# Side-chain swaps in a minibinder against a DUF5024 domain protein

The target was a DUF5024 domain-containing protein from Rikenellaceae.

Target sequence: MKRLLIVMALLVVGVAESSAQERIDALLNRDIGGVVNGYQCTKRIAVKRDPASGEVVKRVMEVVINNNKELAKQFIEAFKLDLPTSDVCEEQQRGKVYVATAVWLNPKRVYNISVTGSVVVINVQTIYREEEK

Starting binder sequence: QKKKFIKFYKSIILVNLENIEFFAKAAKGGSGSDEEIIGEDSSEEQSIAATKALIEELLQMIKELKEQ

Structure prediction before any mutation:
């Protein structure tokens, strides 16, 4: 009995921690470069470091998808389902264009998607330390 | 309502322009930039072309909204 309660409590905590932008991240973590029949995808990751300490202050991932309507629909749906869990979000849909921005905190993670026709551009910024302007 | 759409589209354009600049700096690497590529599985030129096409489409939508 007591051991079962402890296991159930750990499962509940794990589920709660995985509920943020989980649908978007699941798509981003797939091998999306292997799709056949005209599919093109680029994935780039870059970091900015503090020149004094060498610590990463910002990480940017970019995903570009060309000519894959099904994957575009999957990303739009993932954004729509995850947006309510964000701390700040905005989305607009006009004709064939879908754009959205969402922010989750701790650490600050800014997700942007833009869909125009069959082109998708996704940008994910993880900000560990805000830069002074 | 129209002004809100235009403001948001402009912000998305700015994000994409900043993204192009960030990766351009990172591609230079140790040439006096703090940015570095740590993962890449495709052509930078294809990414830039797609992002520019997106920006042009958003600019056209802003133009159409202003003409309404």
């Amino acid at each position: 009995m007591k051991r079962l309660l402890i296991v159930m409590a750990l499962l509940v905590v794990g589920v709660a921690e995985s509920s943020a932008q989980e649908r978007i991240d699941a798509l981003l973590n797939r091998d999306i470069g292997g799709v056949v029949n005209g599919y093109q995808c680029t994935k780039r990751i870059a970091v900015k470091r503090d020149p004094a300490s060498g610590e990463v202050v910002k990480r940017v991932m970019e995903v570009v998808i060309n000519n894959n309507k099904e994957l575009a629909k999957q990303f739009i749906e993932a954004f729509k389902l995850d947006l309510p869990t964000s701390d700040v979000c905005e989305e607009q849909q006009r004709g064939k264009v879908y754009v959205a921005t969402a922010v989750w905190l701790n650490p600050k993670r800014v997700y942007n998607i833009s869909v125009t026709g069959s082109v998708v551009v996704i940008n994910v910024q993880t900000i560990y330390r805000e830069e002074e302007k | 309502q129209k002004k809100k759409f235009i403001k948001f589209y402009k912000s998305i354009i700015l994000v994409n322009l900043e993204n192009i600049e960030f990766f351009a700096k990172a591609a230079k690497g140790g040439s006096g930039s703090d940015e570095e590529i740590i993962g890449e599985d495709s052509s930078e030129e294809q990414s830039i072309a797609a992002t520019k096409a997106l920006i042009e489409e958003l600019l056209q939508m802003i133009k159409e909204l202003k003409e309404q």

Every structure and outcome below reflects a computed prediction of the interface, and none was measured in a laboratory.

Trial 1. Relative to the starting design, which served as the first reference, V15A, A50M and L58I were predicted to leave complex formation essentially unaffected. In the binder's second helix, the longer Met50 settled against the target's Val64 and Asn66, which alanine had only grazed. Binder positions 15 and 58 stayed at the fringe of the interface. The added contact brought no evident benefit, and the reference stood.

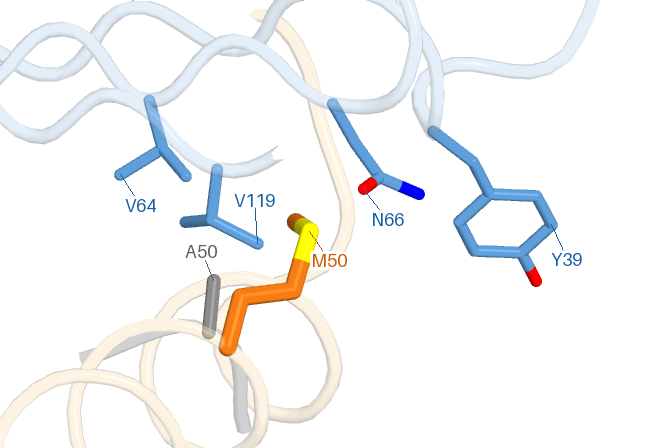
A50M is shown near target Val64, Asn66 and Val119, with the old side chain gray, the new one orange and target residues blue. The close-ups each come from a single predicted structure, whose polar contacts are dashed; the text counts only contacts that most of the models share.

Trial 2. Applied to the reference, F8M, F22L and E44V were neutral for predicted binding. In the binder's first helix, Met8 kept most of the phenylalanine's contacts around target Gln92 and Val99, whereas Leu22 only brushed the patch around Ala46 and Val60. Binder Val44, in a loop, gave up a salt bridge to target Arg44. Fairly large nonpolar side chains apparently sufficed at 8 and 22, but the swaps were not kept.

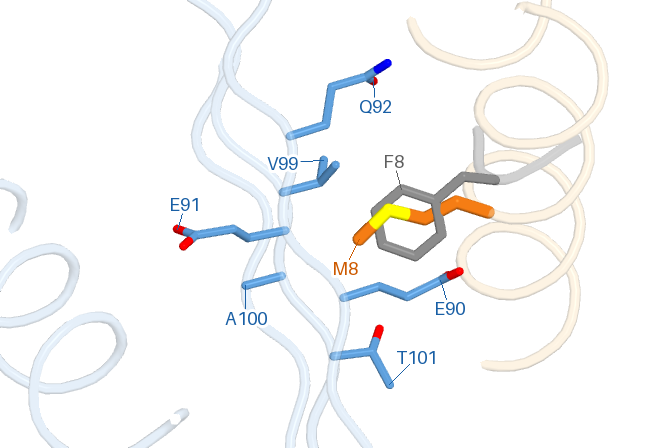
F8M is shown with target Glu90 to Gln92 and Val99 to Thr101.

Trial 3. F8Y, I37M and E40L likely left complex formation unchanged in the model. Binder Tyr8 retained much of the ring contact, and hydrogen-bonded to target Thr101 and the backbone of Glu90. On the binder's strand, Met37 reached target Arg44, and Leu40 lay against it as glutamate had. The new hydrogen bonds may only have repaid the cost of taking a hydroxyl out of water. The reference stayed.

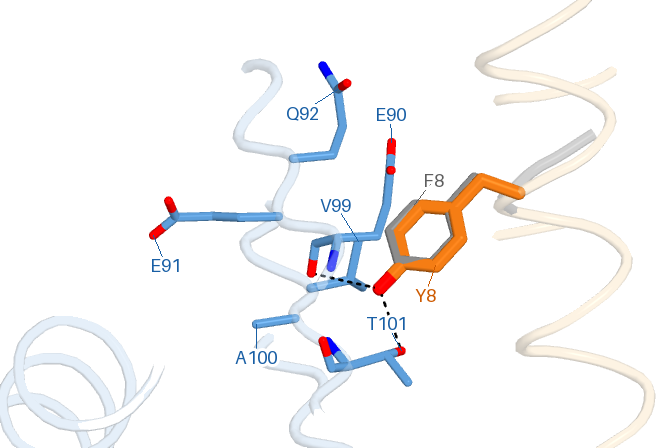
F8Y is shown with target Glu90, Gln92, Val99 and Thr101.

Trial 4. The F8V, I38A, G39A variant was predicted to bind less strongly and was dropped. Binder Val8 reached only target Glu90 and Gln92. Binder residues 38 and 39 had formed backbone hydrogen bonds to target Ile45, pairing strand with strand, and the alanines lost these along with Ile38's cover of Ile45 and Val47. Either the smaller side chain at 8 or the loosened strand could explain the decline.

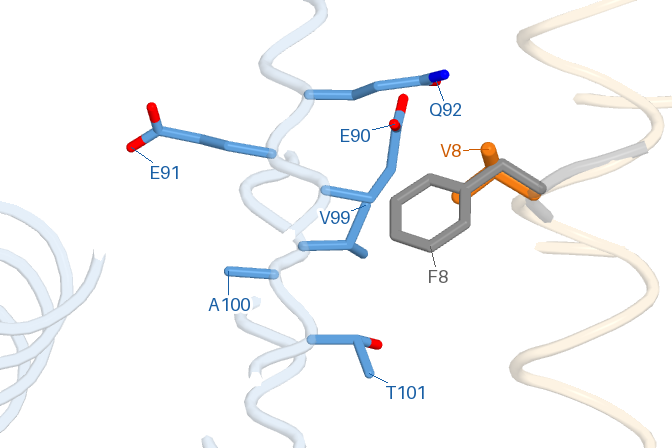
F8V is shown with target Glu90 to Gln92 and Val99 to Thr101.

Trial 5. The expectation for N16R, N19Y and E40W was weaker binding. In the binder's first helix, Tyr19 traded hydrogen bonds with target Glu62 and Asn123 for others with Asn112 and Gln125, while Arg16 bonded to Asn123. Binder Trp40 remained against target Arg44. Binder Phe8, however, lost target Ala100 and Thr101, suggesting that the bulkier residues shifted the helix. The reference was retained.

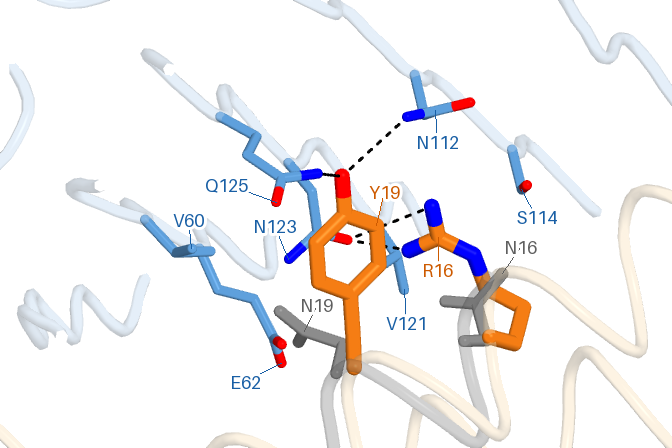
N19Y and N16R are shown with target Val60, Glu62, Asn112, Asn123 and Gln125.

Trial 6. With E36K, S43A and T51R, modelled binding was about the same. Reversing the charge at binder strand position 36 removed a salt bridge to target Arg49 and a backbone bond to Val47. Meanwhile, binder Arg51 formed a salt bridge with target Glu62, and Ala43 moved against target Thr42 and Arg44. Gains and losses may have cancelled, and nothing was carried forward.

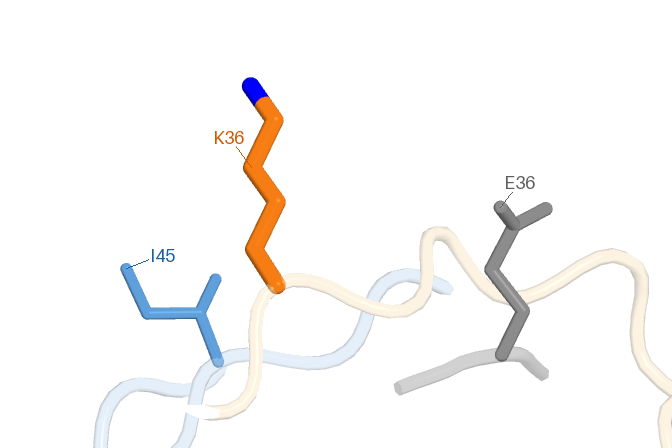
E36K is shown near target Ile45, with the old binder laid onto the new pose.

Trial 7. Relative to the reference, F5M, F23N and S43N strongly disfavored predicted complex formation and were discarded. Binder Phe23, in the first helix, had covered target Arg44, Ile45, Ala46, Val60 and Glu62; the small, polar asparagine kept only Arg44. Binder Met5 still met target Gln92, and position 43 remained marginal. Uncovering a largely nonpolar patch was the likeliest cause, although F23N was not tested alone.

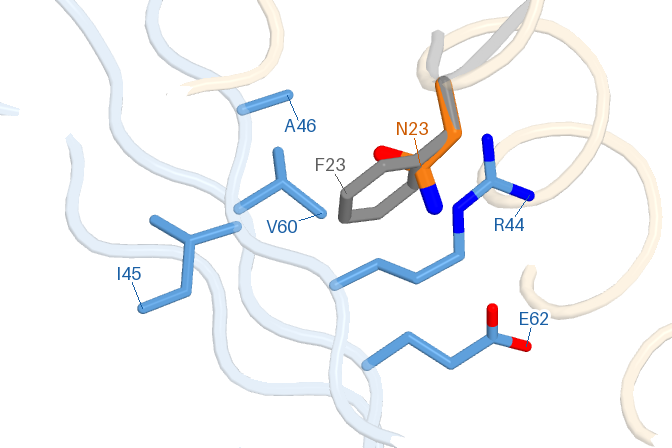
F23N is shown with target Arg44, Ile45, Ala46, Val60 and Glu62.

Trial 8. Applied to the reference, N16D, F22H and E40L sharply disfavored predicted binding and were not kept. Binder Phe22 had spanned target Ala46 to Lys48, Lys58 and Val60, but histidine held only Ala46. Binder Asp16 stayed peripheral, and Leu40 left target Arg44. Since leucine had been tolerated at 22 despite sparse contact, histidine's polarity may have mattered more than lost coverage. The new charge at 16 could also have contributed.

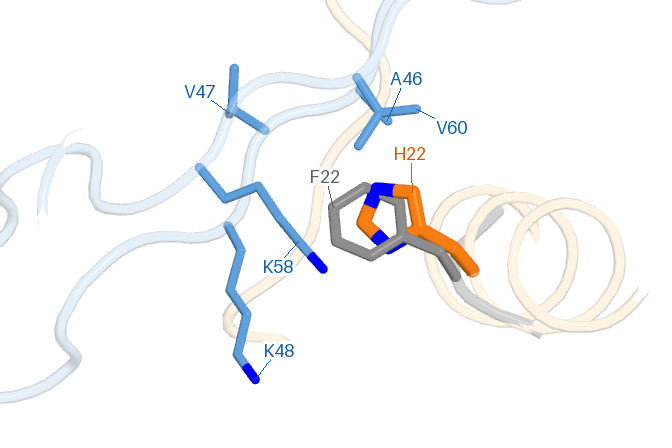
F22H is shown with target Ala46, Val47, Lys48, Lys58 and Val60.

Trial 9. K4V, E35R and S47I likely had no effect on modelled complex formation. In the binder's second helix, Ile47 replaced serine's hydrogen bonds to target Arg44 and Glu62 with close contact against Thr42, Arg44 and Val64. Binder Arg35 stayed beside target Lys48 despite their like charges, and position 4 hardly met the target. The serine's hydrogen bonds thus seemed replaceable. The reference was unchanged.

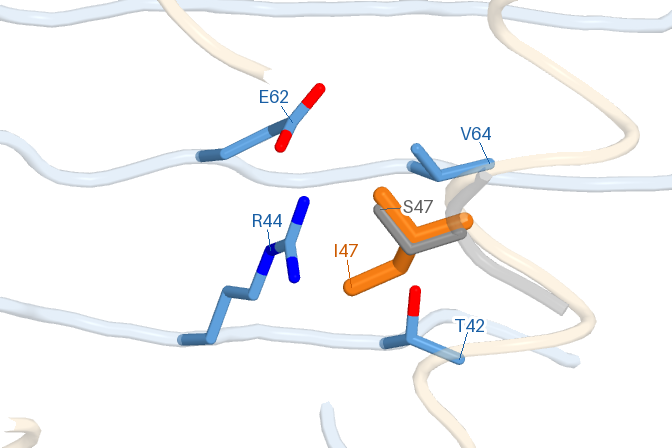
S47I is shown with target Thr42, Arg44, Glu62 and Val64.

Trial 10. The F5R, G39K, L54M variant was predicted to bind more strongly and became the reference. Binder Lys39 kept its backbone bond to target Ile45 and added side-chain contact there, while neighboring Glu40 gained a salt bridge to target Arg44. Binder Met54 covered target Ser114, Thr116 and Val121 as leucine had, and Arg5 still met Gln92. Replacing flexible glycine may have steadied the strand, even though Lys39 and Arg5 approached the target's like-charged Lys43 and Arg94, respectively. No swap was isolated.

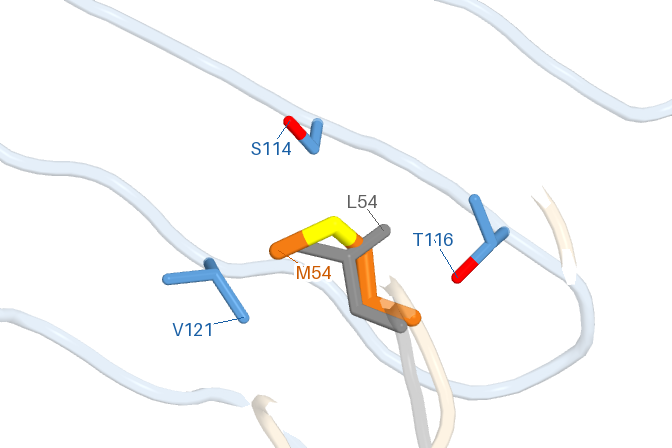
L54M is shown with target Ser114, Thr116 and Val121.

Trial 11. F22I, A26I and D34W were expected to weaken binding. Binder Ile22 merely grazed target Val60, and Ile26 added little. Trp34, from the loop before the binder's strand, took over the patch Phe22 had occupied, but binder Glu36 lost its backbone bond to target Val47. Filling that patch from the loop may have distorted the strand pairing. The swaps were dropped.

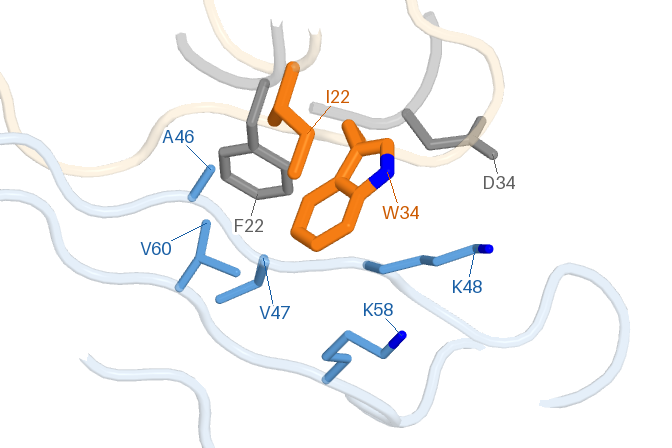
D34W and F22I are shown with target Ala46 to Lys48, Lys58 and Val60, the old binder laid onto the new pose.

Trial 12. With K4Q, K39L and L58F, modelled binding was worse. Binder Leu39 kept the backbone bond to target Ile45 and removed the like-charge pairing with Lys43, while Gln4 remained peripheral. Binder Phe58 pressed against target Val97, Val99, Ser114 and Thr116, but Phe8 lost target Thr101 and Met61 lost target Arg94. The ring may have crowded its neighbors, though the contacts gave no firm explanation. The reference stood.

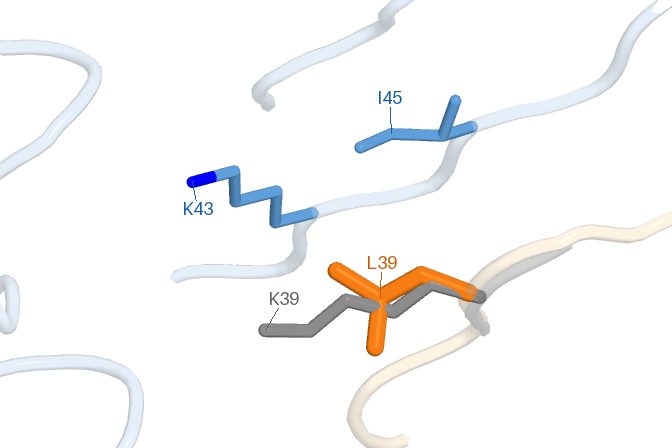
K39L is shown with target Lys43 and Ile45.

Trial 13. Relative to the reference, K28T, D34Q and E44S seemed to leave predicted complex formation unaffected. Binder Gln34 reproduced aspartate's contacts with target Lys48 and Pro51 and its backbone bond to Arg49. Binder position 28 made no lasting contact, and Ser44, like the glutamate in this reference, only skimmed target Arg44. These largely unchanged contacts fitted the outcome, and the swaps were not adopted.

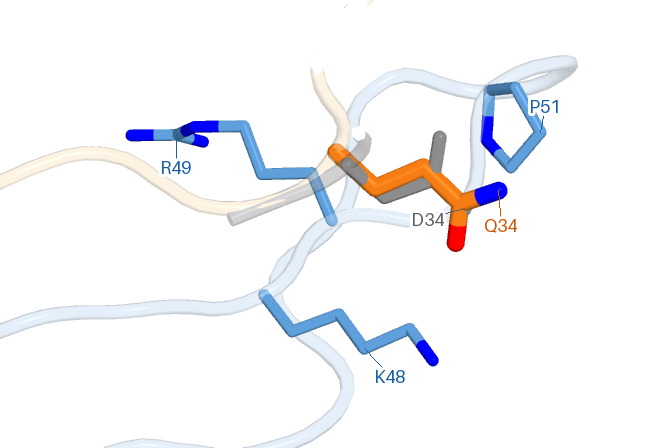
D34Q is shown with target Lys48, Arg49 and Pro51.

Trial 14. Applied to the reference, D34Q, E44M and L65M favored predicted binding, and all were carried forward. Binder Met44 lay against target Thr42 and Arg44, while Met65, near the end of the second helix, reached target Arg94. Flexible methionine can fit along the hydrocarbon stem of an arginine. Because Gln34 again preserved the old contacts and had appeared in a neutral trial, one or both methionines were the more plausible source of the gain.

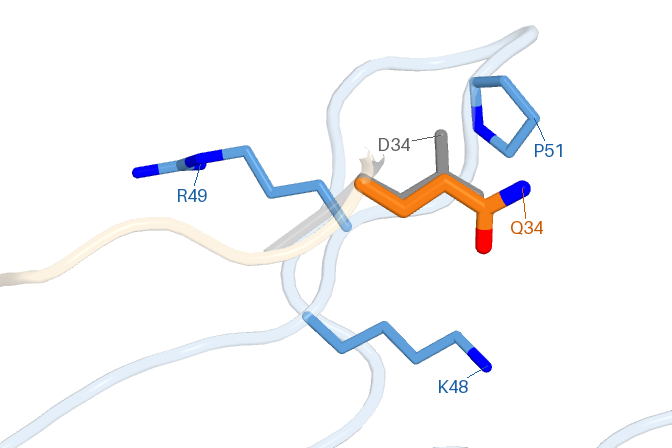
D34Q is shown beside target Lys48, Arg49 and Pro51.

Trial 15. Y9F, D41E and A50L likely left modelled complex formation as it was. Binder Phe9 met target Gln92 and Val99 just as tyrosine had. In the loop after the strand, binder Glu41 lost its hydrogen bonds to the target's Lys43 backbone but stayed in contact, and Leu50 extended to target Val64 and Asn66. As in trial 1, enlarging position 50 brought no clear gain. The reference stayed.

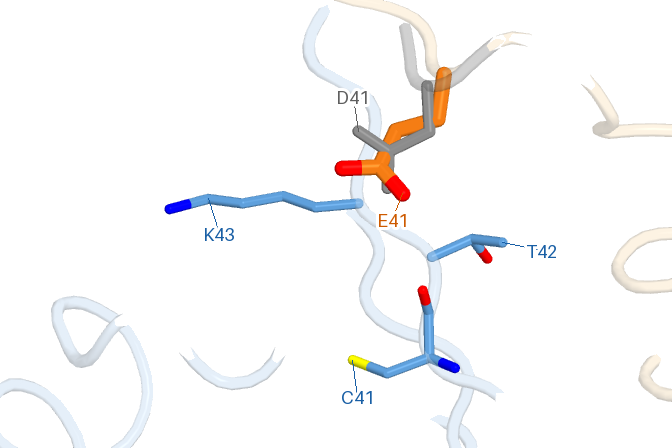
D41E is shown with target Cys41, Thr42 and Lys43.

Trial 16. The E36Y, I38W, I48N variant was predicted to bind less strongly and was set aside. Binder Tyr36 and Trp38 lost their backbone bonds to target Val47 and Ile45 and lay instead against Arg44 and Thr42, respectively. Binder Gln34 also released target Arg49, while Asn48 exchanged nonpolar contact with target Arg44 for a hydrogen bond. The large rings probably pushed the strand out of its pairing.

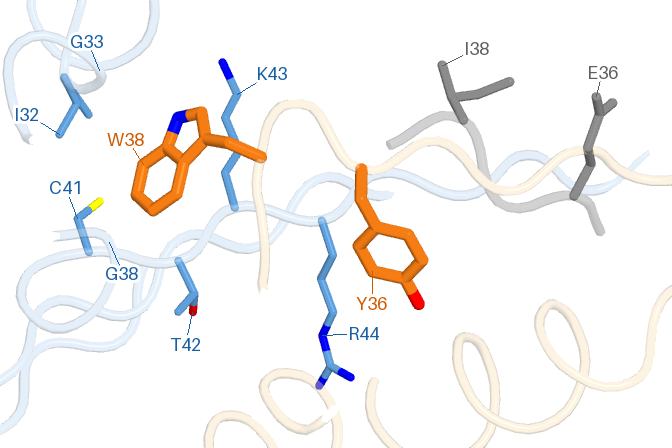
I38W and E36Y are shown with target Cys41 to Arg44, the old binder laid onto the new pose.

Trial 17. The expectation for E35L, E36M and I38T was weaker binding. The backbone pairing survived, and binder Leu35 still met target Lys48. However, binder Met36 could not form the salt bridge to target Arg49, and Thr38 kept side-chain packing with Val47 but not Ile45 or Ala46. Since that salt bridge had been lost without net cost in trial 6, reduced nonpolar cover at 38 was a plausible cause. The reference was retained.

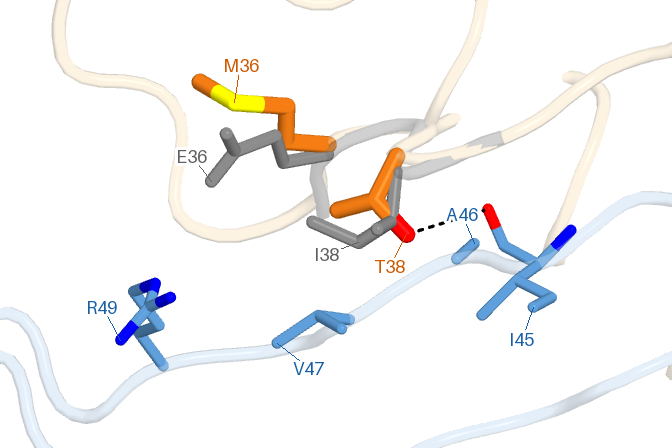
I38T and E36M are shown with target Ile45, Ala46, Val47 and Arg49.

Trial 18. With Q34D, K39G and T51A, modelled binding was far worse, and the reference stood. Binder Asp34 kept glutamine's contacts, but Gly39 lost steady contact with the target, and adjacent Glu40 lost its salt bridge to target Arg44. Binder Ala51 withdrew from target Val121. The result echoed the apparent value of Lys39 in trial 10, although the starting design had paired through glycine, and the loss at 51 may have added to the cost.

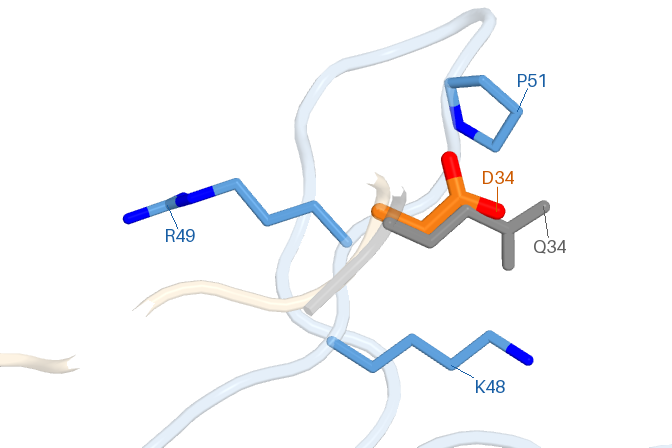
Q34D is shown with target Lys48, Arg49 and Pro51.

Trial 19. Relative to the reference, F8Y, Y9F and D41E strongly disfavored predicted complex formation and were discarded. Binder Tyr8 hydrogen-bonded to target Glu90 and Thr101 as in trial 3, Phe9 shifted from target Gln92 toward Val97, and Glu41 kept its backbone bond to Lys43. Binder Met44 lost target Thr42 and Arg44. Each swap had appeared in a neutral trial, so the combination or background may have mattered; the contacts did not account for so large a drop.

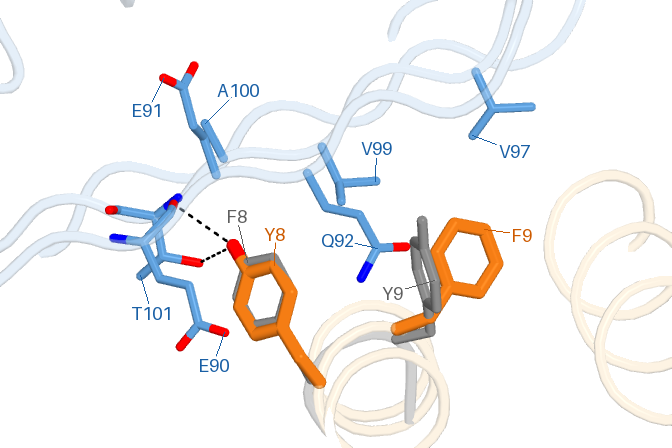
F8Y and Y9F are shown with target Glu90, Gln92, Val97, Val99 and Thr101.

The best design overall came from trial 14 and carried F5R, D34Q, G39K, E44M, L54M and L65M. It was predicted to bind better than the starting design, with a confidently modelled interface.

Final binder sequence: QKKKRIKFYKSIILVNLENIEFFAKAAKGGSGSQEEIIKEDSSMEQSIAATKAMIEELLQMIKEMKEQ

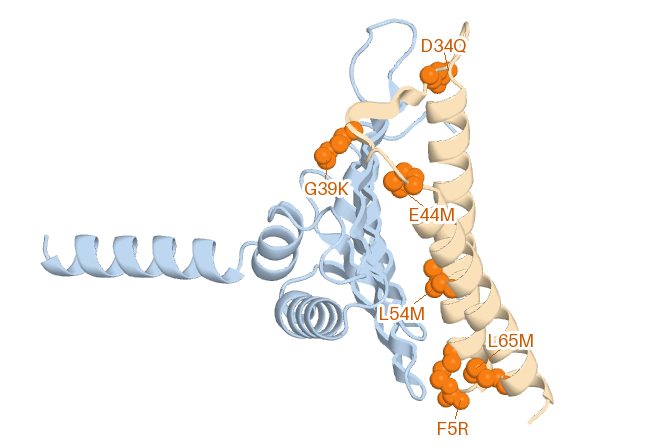
The final complex is shown with the target pale blue, the binder pale orange and the side chains that differ from the start as orange spheres.

The predictions favored a binder that paired a strand with the target's Lys43 to Arg49 segment and laid two helices across the adjoining strands. On the binder's strand, they favored isoleucine at 38 over target Ile45 and Val47, and lysine at 39 beside a Glu40 able to reach target Arg44. In the first helix, they favored Phe23 and Phe22 over the patch around target Ala46 and Val60, and a large nonpolar residue at 8 near Gln92 and Val99. Leucine was tolerated at 22 and methionine at 8, whereas tyrosine at 8 depended on context. The favored design also placed methionines at 44, 54 and 65, against target Arg44, Val121 and Arg94, respectively.

The predictions argued against polar residues at binder positions 22 and 23, small residues at 8 and 38, and bulky aromatics at 19, 34, 36, 38 and 58. Because swaps always came in groups, these preferences remained inferences. Extra contacts or hydrogen bonds often brought no predicted gain, and preserving the strand pairing and nonpolar cover generally appeared to matter more.